Side-chain requirements of a minibinder against a polyketide cyclase family protein

A binder at this site has to cover a largely nonpolar surface, formed by helices and neighboring strands, while accommodating the lysine, arginine and aspartate residues around it. The target is a gammaproteobacterial protein of the polyketide cyclase / dehydrase and lipid transport family, and the binder is a helical miniprotein of 94 residues. All structures and effects on binding described here are computed, and none has been tested experimentally.

Target sequence: MPSIEHDMLFPAAPEEVFALLRRVDEFPRYADAVESVTALDEVTYRWKVKTNGMSFSWDVAIVEEEAPTKLSWASRSGIPNTGRYRLFAVPGGTRVRLVIEYHLPSKLLDKTVGRVAKPIISHISGQAFERVRRALIQDKQKQEQTTCA

Starting binder sequence: SERLEALERALERLLEELEERVENADDPEAEEVFAAAIISFIFFAEEAMDTEEDEEEIEELVEVLDRFAERLARLFRRYVEERERREEERRRSQ

Predicted complex (target, then binder):
Amino acid sequence: MPSIEHDMLFPAAPEEVFALLRRVDEFPRYADAVESVTALDEVTYRWKVKTNGMSFSWDVAIVEEEAPTKLSWASRSGIPNTGRYRLFAVPGGTRVRLVIEYHLPSKLLDKTVGRVAKPIISHISGQAFERVRRALIQDKQKQEQTTCA
Amino acid sequence: SERLEALERALERLLEELEERVENADDPEAEEVFAAAIISFIFFAEEAMDTEEDEEEIEELVEVLDRFAERLARLFRRYVEERERREEERRRSQ
């Protein structure tokens, strides 16, 4: 089962970082390929990607939520995938570890799709994760501007 | 089948777009197209595997998937190498 890991320091308290990550429906801000993420209920979200005349959709549910340290999801359709955030308070902010796992249903797909999927998904998810970090920094700068009086 | 052919044509168009964007390594949308391409490839492969039951047709499908995977891997490798080269040039110009 392929596994992708990212580890990044966010310059904010764990509660603040967790709150940002929990707003799943805002994720299109961090990944341009994602057209929308729509809440279907408190824990289930419909993801849509639209490209060149094709549209793809799948549902993802939060399956573990222990604020401010753990947030996990699992797919409800499409290729089976799960993800897990772990947040650790450290000097300077919060260390966030993201683990993404996915399962291709056959050895034929492993040998074809699988050999290209991991590097591409790793790169894309890493870039999205960095954009989340930058958005947090921008949000803190705006808050400092509004409270400096 | 006609459905499989339509999916194959759609993926081919995405790969053609990637070839164009990878050659222009400054294109900020290349990452977005790679995301679309890998997602499309996964959905195409899954649907094709679900609809093919004949052993001979499965062998043909594997060849198609292998060609798409090789092409996408080559394009992505080119993209990464070009980004790394430009980043190194920026460091030296500082």
């Amino acid at each position: 089962m392929p596994s992708i890991e990212h580890d990044m320091l966010f310059p904010a308290a764990p509660e603040e970082v967790f709150a940002l990550l929990r707003r799943v429906d805002e994720f299109p801000r961090y990944a341009d390929a994602v057209e929308s993420v729509t809440a279907l209920d408190e824990v289930t979200y419909r993801w849509k990607v639209k490209t060149n005349g094709m549209s793809f959709s799948w549902d993802v549910a939060i399956v573990e939520e222990e604020a401010p340290t753990k947030l996990s999801w699992a797919s409800r359709s499409g290729i089976p995938n799960t993800g897990r955030y772990r947040l650790f308070a450290v000097p300077g902010g919060t260390r966030v570890r993201l683990v993404i796992e996915y399962h291709l249903p056959s050895k034929l797909l492993d040998k074809t799709v699988g050999r290209v999927a991991k590097p591409i998904i790793s790169h894309i998810s890493g870039q999205a994760f960095e954009r989340v970090r930058r958005a947090l920094i921008q949000d803190k700068q705006k808050q400092e501007q509004t409270t400096c009086a | 089948s006609e459905r499989l052919e339509a999916l194959e044509r759609a993926l081919e168009r995405l790969l053609e777009e990637l070839e164009e964007r990878v050659e222009n390594a400054d294109d900020p949308e290349a990452e977005e197209v790679f995301a679309a391409a890998i997602i499309s490839f996964i959905f195409f492969a899954e649907e094709a595997m679900d609809t093919e039951e004949d052993e001979e047709e499965i062998e043909e499908l594997v060849e198609v998937l292998d060609r798409f995977a090789e092409r996408l891997a080559r394009l992505f490798r080119r993209y990464v190498e070009e980004r790394e080269r430009r980043e190194e040039e920026r460091r030296r110009s500082q």

The binder meets the target mainly through its second and third helices. Changes always refer to the binder, and the partners a residue touches belong to the target. Each variant is compared with the parent, the best design up to that point.

The first variant is Phe34Ile + Ser40Gln + Glu46Asp, all in the second helix, where the original residues touch target Ile120, Phe56 and Ile79, respectively. Its predicted affinity is lower than the parent's. Each new residue keeps the same partner, but binder Ile39 loses target Phe56 and binder Leu65 loses target Thr112. Looser nonpolar packing may be responsible, though no single change can be blamed.

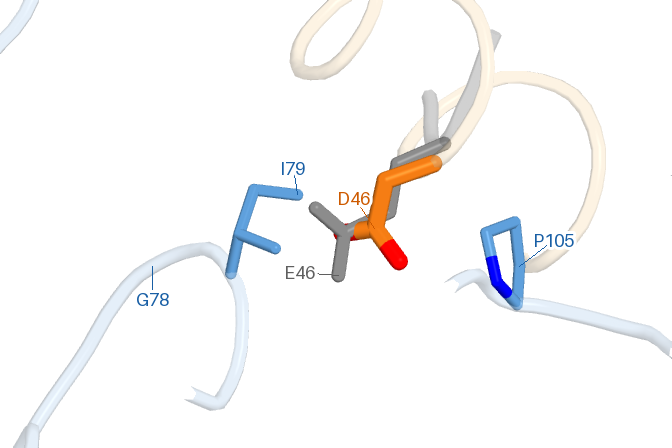
Glu46Asp near target Gly78, Ile79 and Pro105, with the old side chain in gray, the new one in orange and target residues in blue. In every panel, a dashed line is a polar contact in that particular model; the text follows the consensus of the predictions, so the two can differ.

In Glu32Ala + Ile39Leu + Ala73Met, the original Glu32 lies against target Ala33 and the like-charged Asp32, Ile39 meets Val49 and Phe56, and Ala73, in the third helix, meets Val116. Following these changes, the binder is predicted to bind about as strongly as before. Ala32 removes the repulsion, Leu39 keeps the same partners and Met73 extends to target Pro119. Contacts with target Ile79, Thr112 and Ile124 are lost elsewhere, perhaps offsetting any benefit.

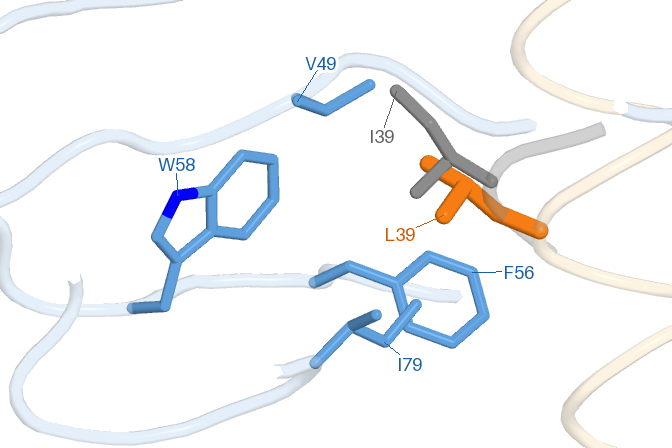
Ile39Leu among target Val49, Phe56, Trp58 and Ile79.

Glu32Ala + Ile39Leu + Val62Glu pairs the same second-helix changes with replacement of a third-helix valine that rests on target Leu108. Bearing these substitutions, the binder has essentially unchanged modeled affinity. Glu62 keeps Leu108 and forms a salt bridge with target Lys111, while Leu39 trades Phe56 for Trp58. The new charge pair brings no net advantage in this combination, and the starting design remains the parent.

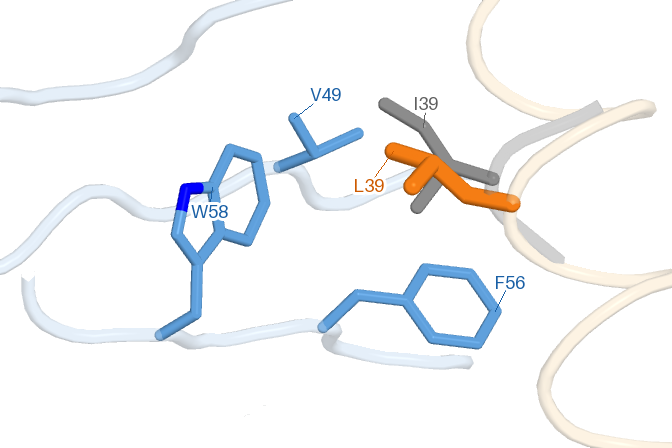
Ile39Leu beside target Val49, Phe56 and Trp58.

Pro28Arg + Ala35Phe + Val62Glu alters a second-helix proline with no stable partner, an alanine touching target Ile124, and the valine on Leu108. Computed binding is stronger, and all three changes pass into the new parent. Arg28 forms a salt bridge with target Asp32 and a hydrogen bond to the backbone of Arg29, despite lying near the positive Arg131. Phe35 spans target Ala33, Val49 and Ile124, Glu62 again pairs with Lys111, and binder Glu32 gains a salt bridge to target Lys50. The aromatic ring plausibly fills space that alanine leaves empty while the charge pairs secure the rim, but their shares cannot be separated.

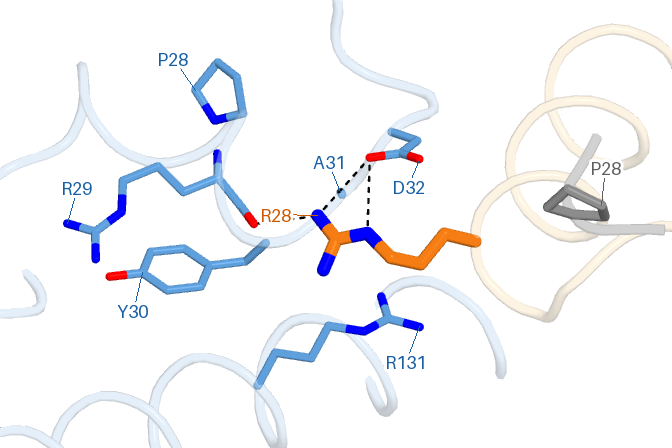
Pro28Arg near target Arg29, Asp32 and Arg131, with the old binder superimposed on the new pose.

Arg28Asn + Glu62Asn + Leu65Ala replaces the residues paired with target Asp32 and Lys111, along with a third-helix leucine lying on Leu108 and Thr112. The variant's affinity is predicted to be far lower than the parent's. Asn28 hydrogen bonds to target Arg131, but both salt bridges and the backbone bond to Arg29 are gone, and Ala65 reaches only Thr112. Short, neutral side chains probably cannot supply the charge pairing or the cover over Leu108.

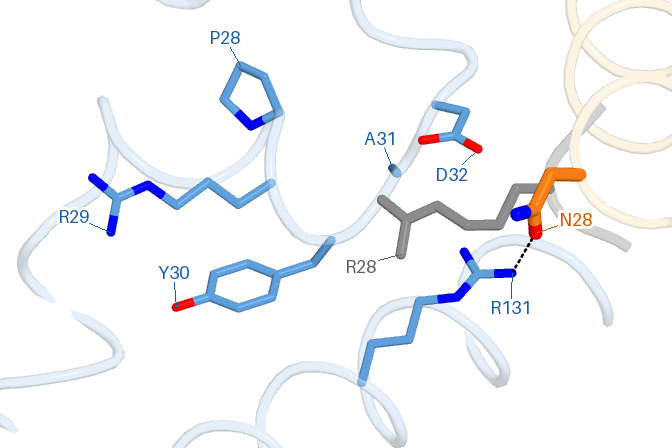
Arg28Asn beside target Arg29, Asp32 and Arg131.

Glu62Gln + Phe76Ala + Arg83Lys lies wholly in the third helix. In the parent, Glu62 pairs with target Lys111, Phe76 covers Pro119, Ile120 and His123, and Arg83 touches His123 and hydrogen bonds to Gln127. Following these changes, the binder is expected to bind much more weakly. The new residues only graze the target, the binder shifts, and its Arg28 loses its hold on target Arg29 and Asp32. Removing a large ring together with polar links on either side likely leaves this helix poorly anchored.

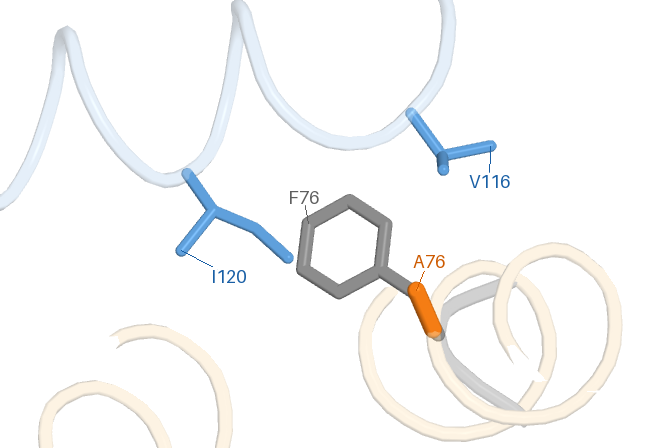
Phe76Ala near target Val116 and Ile120, with the old binder superimposed on the new pose.

Glu62Ile + Ala73Val + Phe76Tyr revisits the glutamate paired with target Lys111 and the ring over Pro119, Ile120 and His123, and adds the alanine facing Val116. With these substitutions, modeled binding is much weaker. Ile62 retains only Leu108, Val73 still meets Val116, and Tyr76 no longer touches Pro119. Binder Arg28 also loses its backbone hydrogen bond. The missing salt bridge may contribute, as may the poor suitability of a β-branched valine within a helix.

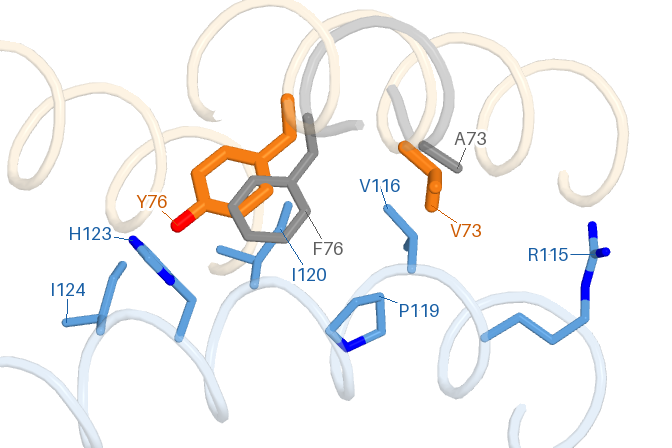
Phe76Tyr and Ala73Val facing target Val116, Pro119, Ile120 and His123.

In Phe35Val + Ser40Tyr + Glu62Asp, the outgoing residues are the ring spanning target Ala33, Val49 and Ile124, a serine with no lasting contact in this parent, and the partner of Lys111. Predicted binding is far weaker. Tyr40 gains target Met54 and a hydrogen bond to the Thr51 backbone, but Val35 falls short of Val49, Asp62 forms no salt bridge, and binder Leu61 and Leu65 leave target Leu108. Since aspartate preserves the charge, reach appears to matter for pairing with Lys111.

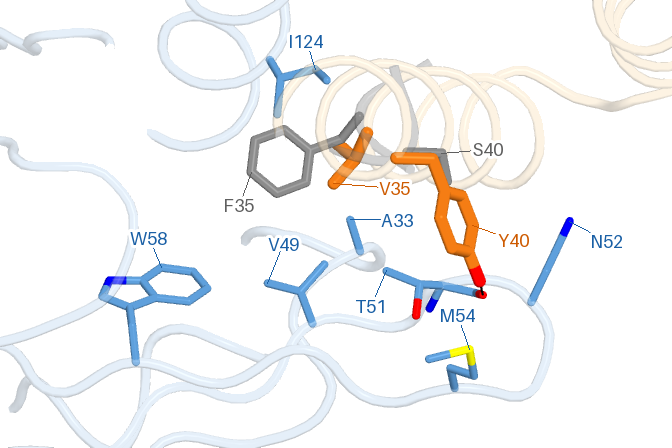
Phe35Val and Ser40Tyr near target Ala33, Val49, Thr51, Met54 and Ile124.

Glu32Ala + Ala36Gly + Arg83Gln changes the glutamate between target Asp32 and Lys50, an alanine against Thr51, and the arginine at His123 and Gln127. The variant's computed affinity is about the same as the parent's, which is retained. Ala32 gives up an attraction and a repulsion together, which may cancel. Gly36 makes only marginal contact and Gln83 has no stable partner, suggesting that these positions contribute little.

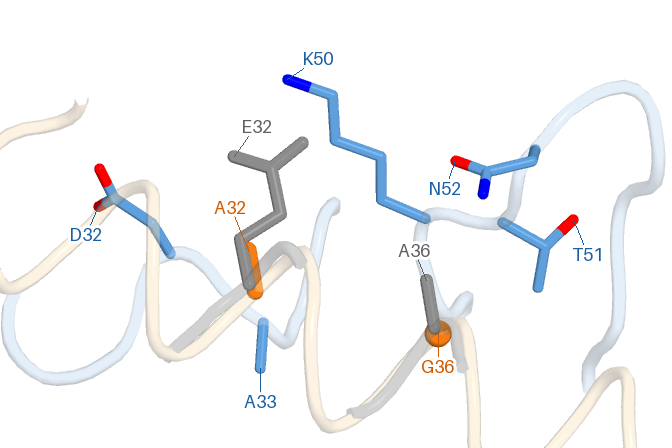
Glu32Ala and Ala36Gly beside target Asp32, Ala33, Lys50 and Thr51.

Arg21His + Glu31Ile + Glu62Phe replaces a first-helix arginine that skims target Asn52, a glutamate that touches Ile124 and Gln127 and pairs with Arg131, and the glutamate at Lys111. After these changes, the binder is predicted to bind far more weakly. His21 has no consistent partner, Ile31 meets target His123 and Ile124, and Phe62 lies across Leu108, Lys111 and Thr112. Both salt bridges vanish, and binder Arg28 loses contacts too. Nonpolar bulk seems a poor substitute for complementary charge at the rim.

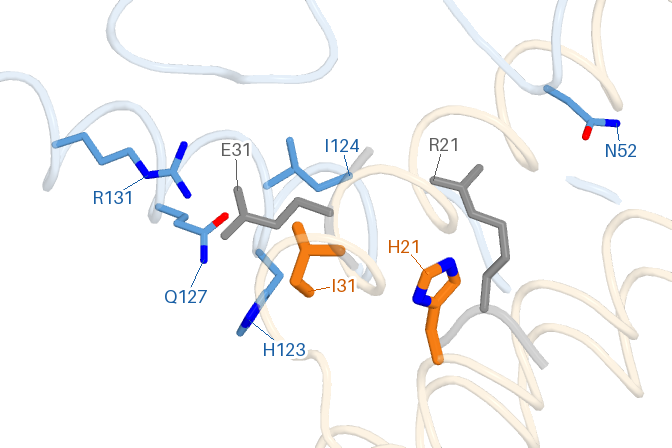
Glu31Ile and Arg21His with target Asn52, His123, Ile124, Gln127 and Arg131.

Ile38Leu + Glu46Asp + Ala73Met involves a second-helix isoleucine on target Val116, Ala117 and Ile120, a glutamate now against Pro105, and the alanine facing Val116. Bearing these substitutions, the binder is modeled to bind more strongly, and it becomes the parent. Leu38 exchanges Val116 for Ile121, Met73 covers Val116 and Pro119, and Asp46 stays at Pro105. Leucine and methionine may together fit the nonpolar face of the target helix more fully. Asp46 and Met73 have each appeared without a gain, but in other backgrounds, so the credit cannot go to Leu38 alone.

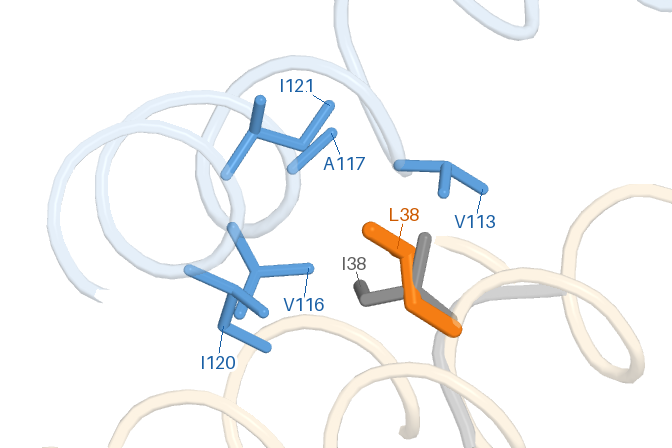
Ile38Leu among target Val113, Val116, Ala117, Ile120 and Ile121.

In Ala36Gly + Ser40Gln + Glu87Arg, the alanine touches target Thr51, the serine brushes Thr51 and Asn52, and the third-helix glutamate has no regular partner. Predicted binding is about the same. Gln40 reaches target Met54 and hydrogen bonds to the Thr51 backbone, Gly36 largely withdraws, and Arg87 remains unengaged. The gain and loss around Thr51 may balance, or both may be minor.

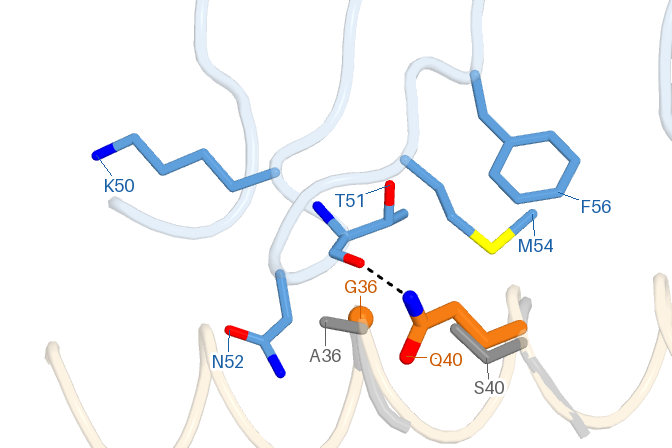
Ser40Gln and Ala36Gly near target Lys50, Thr51, Asn52, Met54 and Phe56.

Glu32Ala + Ile39Leu + Glu87Arg alters the glutamate near target Asp32 and Lys50, the isoleucine now on Thr51 and Phe56, and the unengaged Glu87. The variant's estimated affinity roughly matches the parent's, so the changes are not kept. Ala32 again sheds both charge interactions, Leu39 meets target Val49, Phe56 and Trp58, and Arg87 approaches the like-charged Arg134. Position 39 appears to accept either aliphatic isomer.

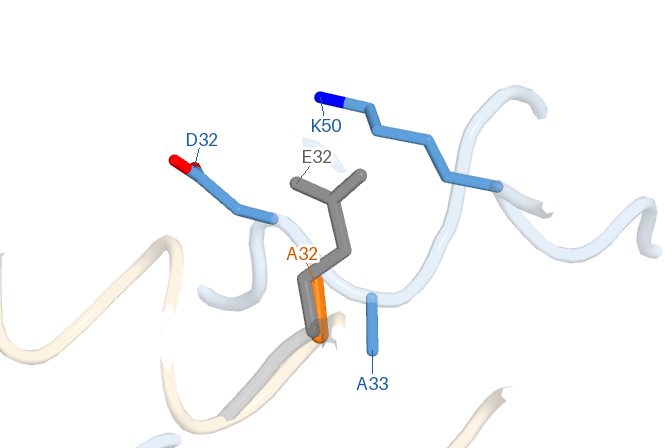
Glu32Ala beside target Asp32, Ala33 and Lys50.

Leu38Asp + Phe41Glu + Leu61Pro replaces the leucine on target Ala117, Ile120 and Ile121, a second-helix phenylalanine on Val113, and a third-helix leucine on Leu108. Following these changes, binding is expected to be far weaker. No reliable arrangement of the complex emerges, so new contacts cannot be described. Burying carboxylates against nonpolar residues is generally costly, and proline may also disrupt the binder's helix.

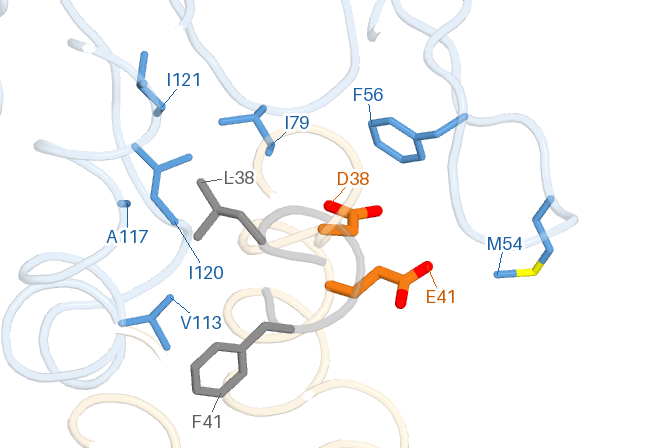
Leu38Asp and Phe41Glu near target Val113, Ala117, Ile120 and Ile121, with the variant superimposed on the parent's pose.

Arg28Asp + Glu31Trp + Leu72Ile changes the partners of target Asp32 and Arg131, and a third-helix leucine on Val116 and Ile120. With these substitutions, computed binding is much weaker. Asp28 takes over the salt bridge to Arg131 but abandons target Asp32 and Arg29, Trp31 lies along His123, Ile124 and Gln127, and Ile72 loses Ile120. Binder Glu32 also parts from target Lys50. One relocated salt bridge probably cannot replace the wider polar network.

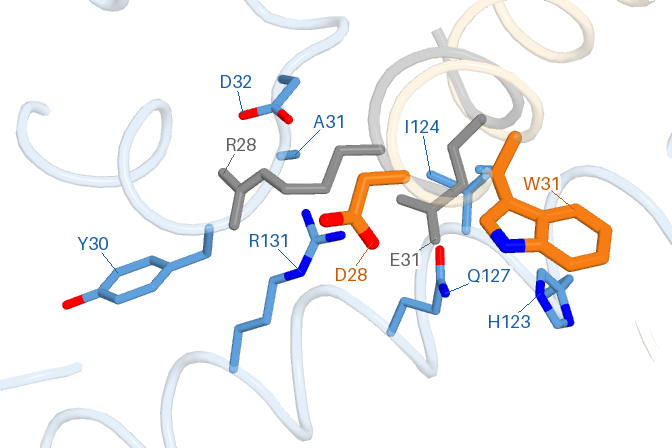
Glu31Trp and Arg28Asp near target Asp32, His123, Ile124, Gln127 and Arg131.

The best design overall carries Pro28Arg + Ala35Phe + Ile38Leu + Glu46Asp + Val62Glu + Ala73Met. Its interface is modeled with confidence, and it is predicted to bind more strongly than the starting design.

Final binder sequence: SERLEALERALERLLEELEERVENADDREAEEVFFAALISFIFFADEAMDTEEDEEEIEELEEVLDRFAERLMRLFRRYVEERERREEERRRSQ

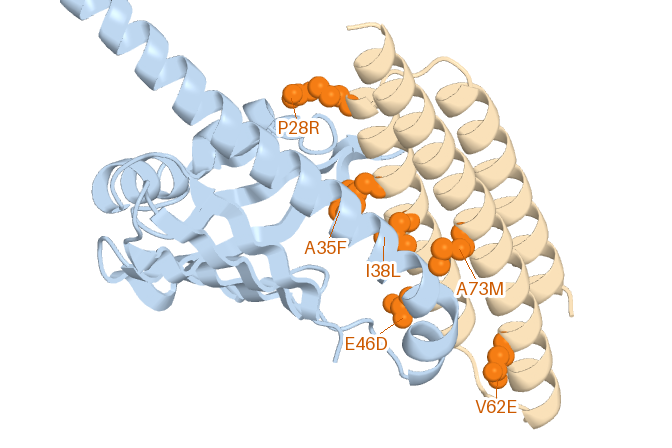
The final complex, with the target in pale blue, the binder in pale orange and side chains that differ from the start as orange spheres.

The predictions favor a nonpolar center bordered by matched charges, although every change is seen in combination and individual roles remain inferences. Binder Leu38, Phe41, Leu72, Met73 and Phe76 cover the target helix from Val113 to His123, Phe35 bridges target Val49 and Ile124, and Leu61 and Leu65 lie on target Leu108. These positions appear to need sizable aliphatic or aromatic side chains. At the rim, the models favor binder Arg28 against target Asp32, Glu31 against Arg131 and Glu62 against Lys111. Every variant that replaces Glu62 is predicted to bind far more weakly, though its introduction does not guarantee a gain. Binder positions 32, 36, 83 and 87 seem tolerant, and position 39 accepts leucine or isoleucine. The predictions argue against shrinking the large nonpolar residues, placing acids in the center or proline within a helix, and shortening, neutralizing or reversing the charges at positions 28, 31 and 62.